User: The target is a GIY-YIG domain-containing protein from Actinomycetes.

Target sequence: MDEARYDVLAAALPVPLLEHRAVCVPLTECTGDDTKVVYVAVTTGGYACYVGQARRGADARGAASRRIGAHRYEPSKAAEWAGYWVLPLPGATRKEVVDDCERTVAAILGVPLRNRRWRSAQRRLYHT

Starting binder: MTKKEKKEVIKGAKKDAKEEGIEYSEDVVKAAIKIEEEGLSDEEALKLVKKLVKKSKKDDLDVKAMAWKMMKQIFGDDSDVQDKLLDILD

Structure prediction before any mutation:
């Protein structure tokens, strides 16, 4: 991930991004007041390792920084991730469109969308 | 769930807790088994987790991390579930 790659992602989405900075954000920093985002987590080398979305901020934290803050509940991922990039979507963006944005970003970056439970997908605890 | 299946869940959860460097929580794993066994909805599961977190020490990161892990395993990386779970854990 770099600024040029970010600009490619932004240009490929079906909705215009809100005012944004094409930068990698440290995991510990709160980003803005974004309410709907696609985010890209990166390793120390800047390689994209996870693509996700968030649709709700809280307590003066934007949606991206709030969701990224959950890494503290996953110590192994906290060791893998070095930072994240934020694609802030308009607040009126419907869920289906946010899902499409997430899929588009993941496809362009070659990052699989793993562990997603679309309506009929099933996974049992420890394969029981 | 059979007794054997519940045993496998407990074994896997203990292994995962060790790998993550967090303390195993029997209460969280019992809740996860209940959610799976009874086929609870995401709303019902979130309600159960909320009760469990309220009973724990306010800053008990181990309980919260186990709850996060178990809910991810049951419901996946579902954005709505994860947003609602953060309402409980943060």
């Amino acid at each position: 991930m770099d600024e040029a790659r970010y600009d490619v992602l932004a240009a490929a989405l079906p909705v215009p991004l809100l005012e944004h900075r094409a930068v990698c954000v440290p995991l510990t920093e709160c980003t803005g007041d974004d309410t709907k985002v696609v985010y890209v987590a990166v390793t120390t080398g800047g390689y994209a390792c996870y693509v996700g979305q968030a649709r709700r901020g809280a307590d003066a934290r934007g949606a991206a920084s709030r969701r990224i803050g959950a890494h503290r509940y996953e110590p192994s991922k906290a060791a893998e991730w070095a930072g994240y990039w934020v694609l802030p979507l308009p607040g009126a963006t419907r869920k289906e469109v946010v899902d499409d944005c997430e899929r588009t970003v993941a496809a362009i970056l070659g990052v699989p969308l793993r562990n997603r439970r679309w309506r009929s997908a099933q996974r049992r605890l420890y394969h029981t | 769930m059979t007794k054997k299946e519940k045993k496998e869940v407990i074994k896997g959860a203990k292994k995962d807790a060790k790998e993550e460097g967090i303390e195993y929580s029997e209460d969280v794993v019992k809740a996860a088994i209940k959610i799976e066994e009874e086929g609870l909805s995401d709303e019902e599961a979130l309600k159960l987790v909320k009760k469990l977190v309220k009973k724990s020490k306010k800053d008990d990161l181990d309980v919260k991390a186990m709850a996060w892990k178990m809910m991810k395993q049951i419901f996946g990386d579902d954005s709505d579930v994860q947003d609602k779970l953060l309402d409980i854990l943060d």

Model: All structures and outcomes here are model predictions, untested by experiment.

User: What does W68I+Q73Y+K84Y do to the binder?

Model: Predicted affinity decreases sharply, and the variant has no reliable placement. In the parent, W68 lies against target A70, Y73 and E74, hydrogen-bonding to E74, while Q73 bonds to the target's Y126 backbone. Isoleucine lacks the indole's breadth and hydrogen-bond donor, which may contribute.

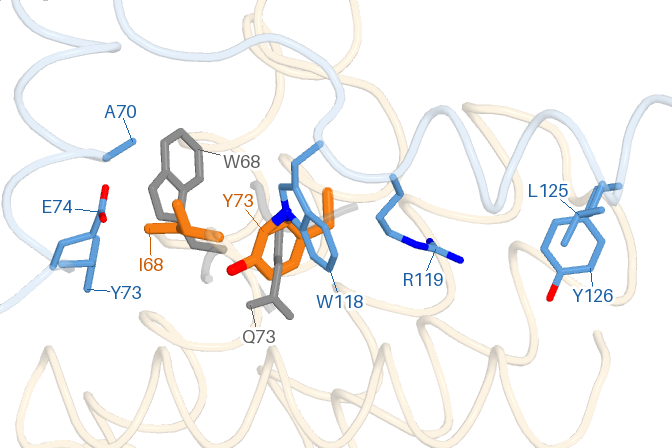
Q73Y and W68I near target A70, Y73, E74 and Y126, with old side chains gray, new ones orange and target residues blue. These views use one predicted model apiece and draw its polar contacts as dashes; the text follows the consensus of the predictions, so the two can differ.

User: And E5A+K72R+D90Y?

Model: This is predicted to be very harmful, leaving the binding mode uncertain. Tyrosine cannot make D90's salt bridges with target R61 and R72. Arginine also keeps binder position 72 positive, beside target E74 but close to the like-charged K77.

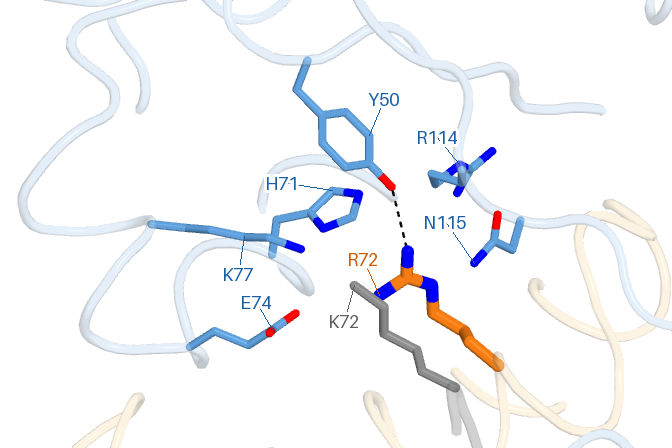
K72R with target Y50, E74, K77 and N115.

User: What about V9M+M70F+Q73N?

Model: Predicted affinity drops steeply, with no dependable complex to inspect. All three original residues touch target Y126. Larger side chains may crowd it, and asparagine may be too short to reach its backbone as glutamine does.

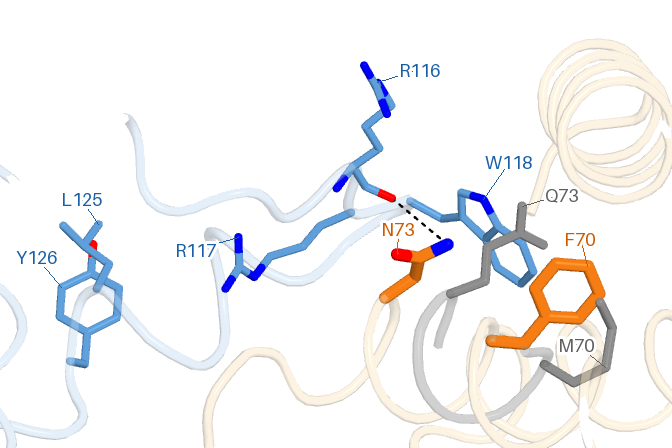
Q73N and M70F with target W118, L125 and Y126.

User: How does V9L+A13V+M70P fare?

Model: It is predicted to be strongly harmful, and its docking is unresolved. V9 and A13 on the binder's first helix meet target Y126, perhaps with little room to grow. Proline probably also disrupts the fourth helix.

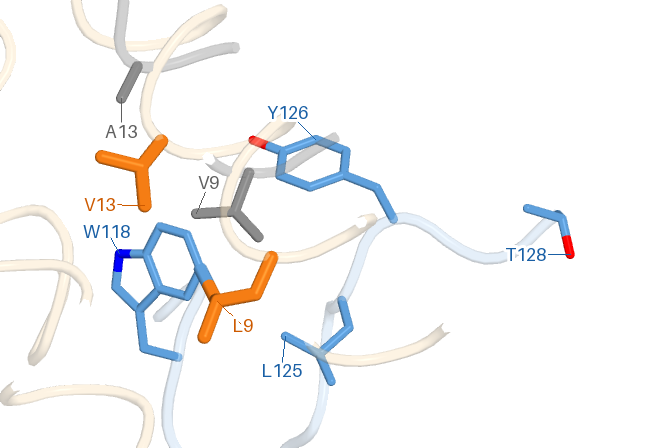
V9L and A13V with target L125, Y126 and T128.

User: What happens with A13H+F75L+D83Y?

Model: There is a large decrease in predicted affinity, and no convincing fit emerges. The parent's D83, on the fifth helix, pairs with target R67 and bonds to the R55 backbone. Tyrosine removes that charge, while histidine adds bulk beside target Y126.

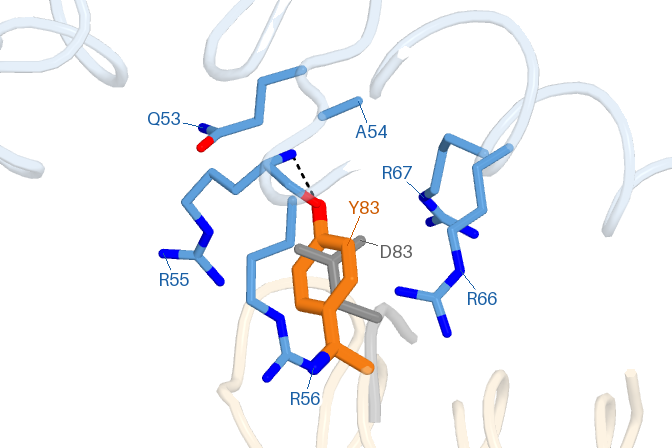
D83Y with target R55, R56, R66 and R67.

User: And K72E+Q82I+L86Y?

Model: Predicted affinity increases, making this the new parent. Binder position 72 trades its salt bridge with target E74 for one with K77 and a hydrogen bond to N115, despite like charge nearby. I82 rests against target R67 instead of hydrogen-bonding to it. Y86 keeps leucine's contact with target R66 and A70, extends to G69 and Y73, and bonds to R61. That broader coverage plausibly helps, though the changes' contributions cannot be separated.

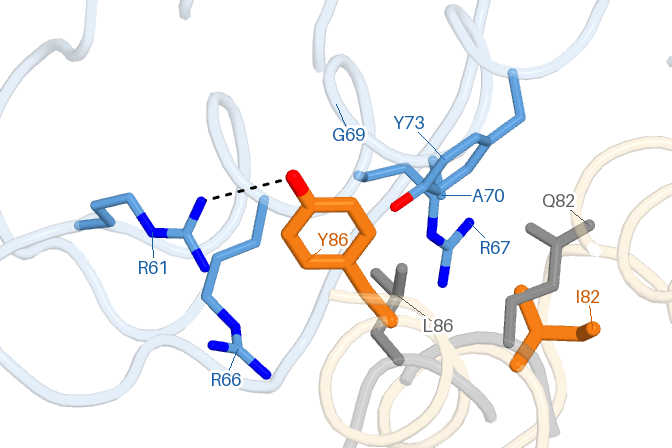
L86Y and Q82I with target R61, R66, R67, A70 and Y73.

User: What does E36P+L61Y+E72Y do?

Model: Predicted affinity falls far below the parent's, without a credible arrangement. Proline may distort the second helix, where E36 bonds to the backbone of target R124 and L125. Tyrosine at 72 also gives up the salt bridge to target K77.

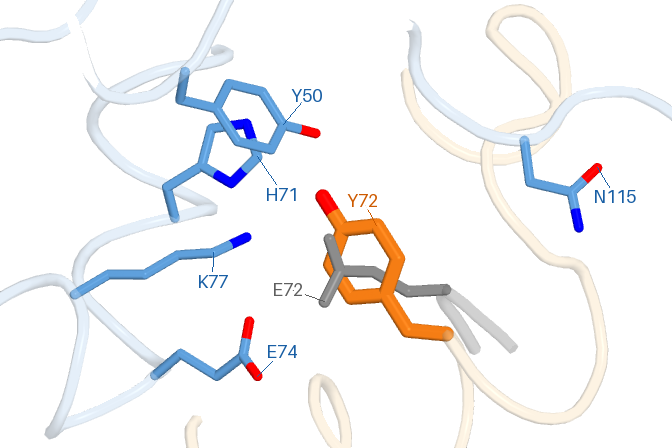
E72Y with target Y50, E74, K77 and N115.

User: How about E8D+D80A+K84A?

Model: The combination is predicted to be very harmful. Binder positions 8 and 84 have little contact before or after, but alanine removes D80's salt bridge with target R55. Bridges from D78 to target K95 and D90 to target R61 also disappear, suggesting weaker charge pairing overall.

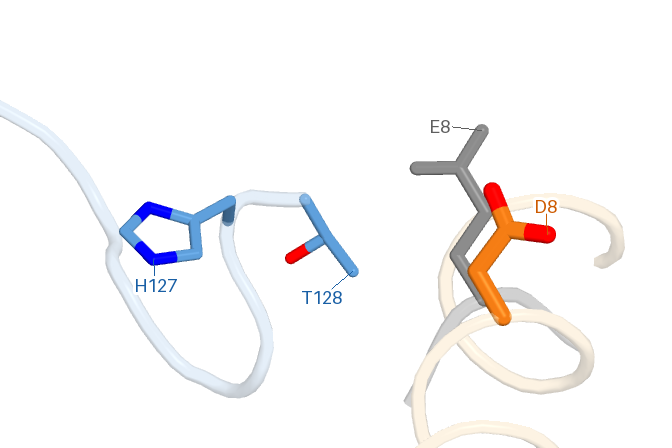
E8D with target H127 and T128.

User: And L61N+K64M+D78Q?

Model: Predicted affinity decreases greatly. M64 still lies against target Y73, but the polar N61 only grazes that ring, which leucine covers in the parent. In the binder's loop, neutral Q78 loses the salt bridge to target K95 and contact with R116. Either loss could matter.

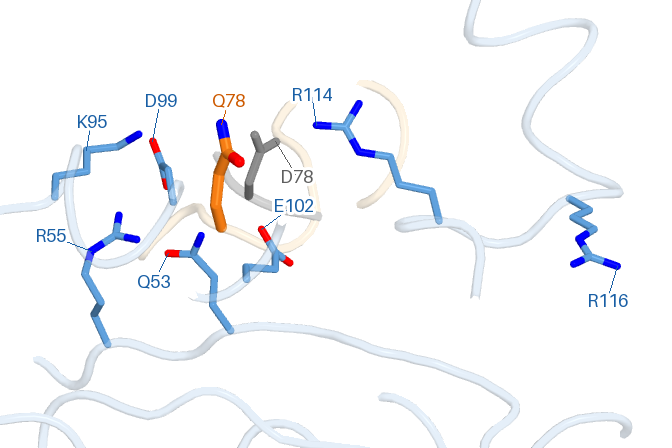
D78Q with target Q53, R55, K95 and R116.

User: What is the effect of E20R+K69H+I74E?

Model: A large loss of affinity is predicted, and the binder's position becomes uncertain. The parent's E20 hydrogen-bonds to target S76, K69 pairs with target E74, and I74 touches target L125. The changes probably weaken those polar links and put charge against a hydrophobic side chain.

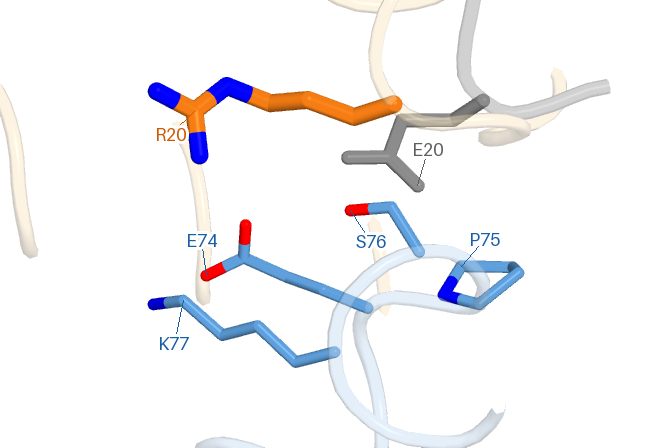
E20R, overlaid on the parent's pose, with target E74, P75, S76 and K77.

User: What about E20N+L40Q+D78Y?

Model: These changes are predicted to be highly harmful, with no trustworthy docking. L40 has no lasting target contact to lose. Likelier causes are asparagine falling short of target S76, or tyrosine removing D78's pairing with target K95.

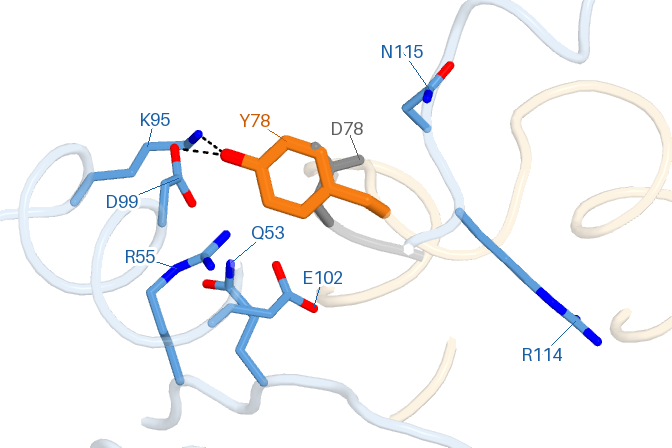
D78Y with target Q53, R55 and K95.

User: And E8R+I74D+K84D?

Model: Predicted affinity decreases. R8 stays clear of the target, and D84 gains a salt bridge with target R56. However, D74 loses isoleucine's contact with target L125, and binder A13 and D16 no longer rest against target Y126. Looser packing on this segment may outweigh the new bridge.

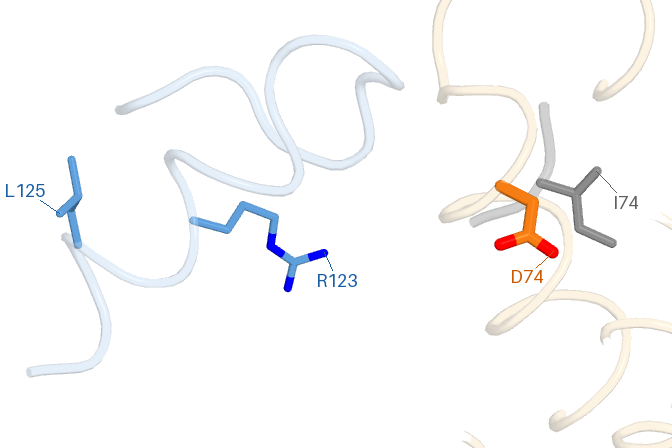
I74D with target R123 and L125.

User: How does E5D+E36K+K84E turn out?

Model: It is predicted to be helpful and becomes the parent. D5 touches target T128 instead of pairing with R124. K36 keeps contact with target L125, reaches T128 and shifts its hydrogen bonding to the R123 backbone. E84 forms a salt bridge with target R56, which lysine merely brushes. That pairing is chemically sensible, but D84 makes it too in a weaker variant, so it does not guarantee a gain.

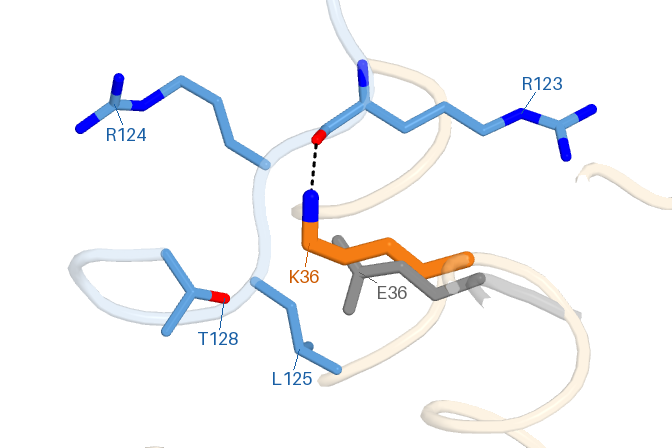
E36K with target R123, R124, L125 and T128.

User: What does K36E+S41D+D83S do?

Model: Predicted affinity decreases substantially. E36 regains its earlier contacts, but binder I35, L40 and D42 lose their links to target R123, and D41 adds nothing steady. S83 keeps only a hydrogen bond to target R67 where aspartate forms a salt bridge. Both regions may contribute.

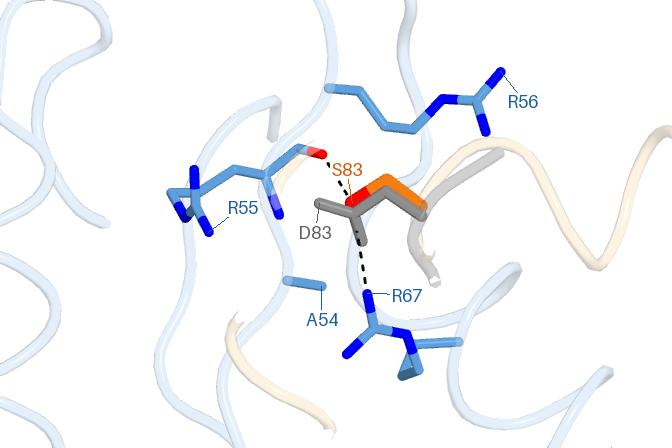
D83S with target R55, R56 and R67.

User: And E20L+E72T+Q73Y?

Model: This variant is predicted to be severely harmful, and no clear complex forms in the model. Leucine's side chain cannot hydrogen-bond to target S76, and threonine may not reach target Y50 as the parent's E72 does. Tyrosine may also fit poorly where Q73 meets the target's Y126 backbone.

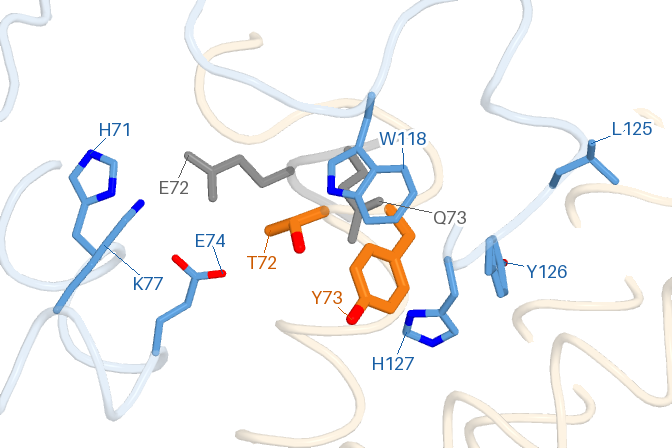
Q73Y and E72T with target E74, K77, L125 and Y126.

User: What happens with K69W+F75I+D83I?

Model: Predicted affinity drops markedly, with the placement left in doubt. Hydrophobic replacements cannot form the salt bridges from K69 to target E74 or D83 to target R67. Isoleucine also removes the F75 ring lying against target R123.

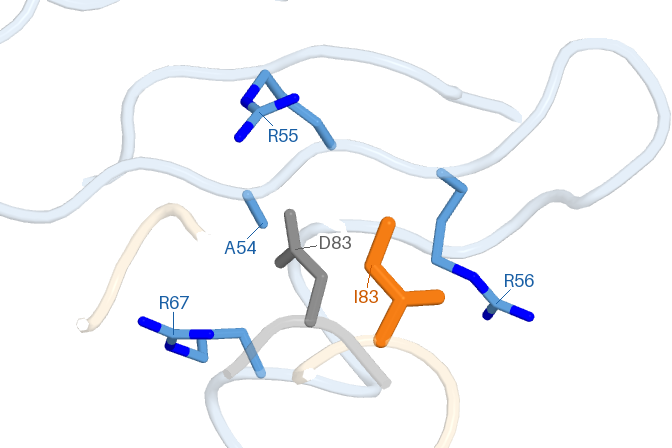
D83I with target R55, R56 and R67.

User: How about A65L+D80I+D87E?

Model: It is predicted to be very harmful, with no reliable binding geometry. Isoleucine removes D80's pairing with target R55, and leucine adds bulk near target Y73 and P75. E87 keeps the charge that engages target R56 and R66, though with a longer reach. The individual effects remain unresolved.

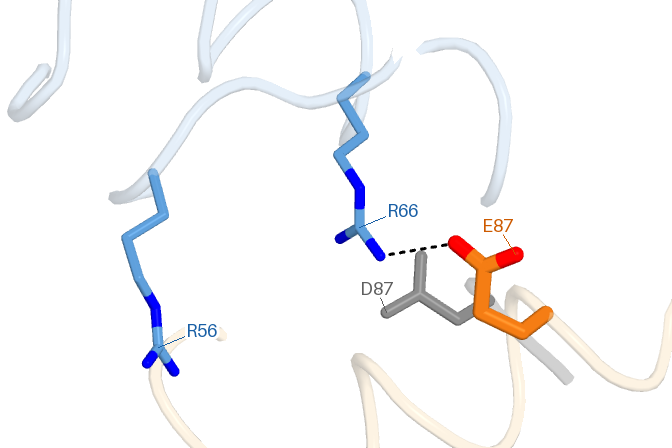
D87E with target R56 and R66.

User: Which design is best overall, and what does this target want?

Model: The best carries K72E+Q82I+L86Y and E5D+E36K+K84E. Its predicted affinity is far above the start's, with a confidently modelled interface.

Final binder: MTKKDKKEVIKGAKKDAKEEGIEYSEDVVKAAIKIKEEGLSDEEALKLVKKLVKKSKKDDLDVKAMAWKMMEQIFGDDSDVIDELYDILD

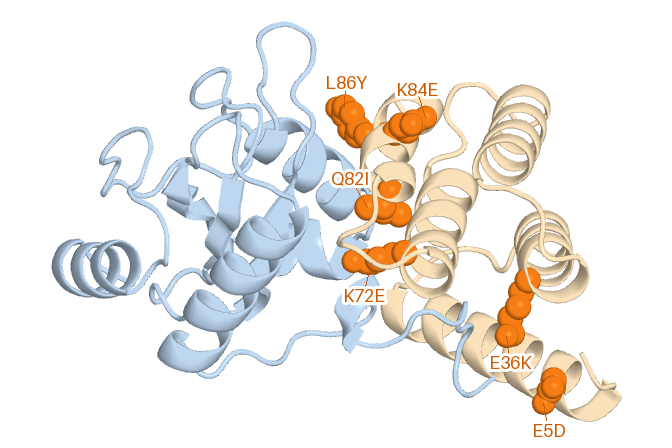
The final complex, with the target pale blue, the binder pale orange and side chains differing from the start as orange spheres.

Because changes come in groups, preferences at single positions are inferences. The predictions favor an acidic binder surface facing the target's basic residues: D77 with R116, D78 with K95, D80 with R55, D83 with R67, E84 and D87 with R56, and D90 with R61.

Along the target helix bearing A70 and Y73, they favor broad aromatic side chains that also hydrogen-bond, W68 and Y86, supported by hydrophobic L61 and L89. Nearby, binder K69 pairs with target E74, while E20 and E72 hydrogen-bond to target S76 and Y50.

Around target L125 and Y126, they favor compact V9 and A13, hydrophobic M70 and I74, and Q73 for bonding to the backbone, with K36 and D42 engaging target R123.

They disfavor neutralizing the binder's paired acids, placing charge at 74, adding bulk beside target Y126 and putting proline into the interface helices.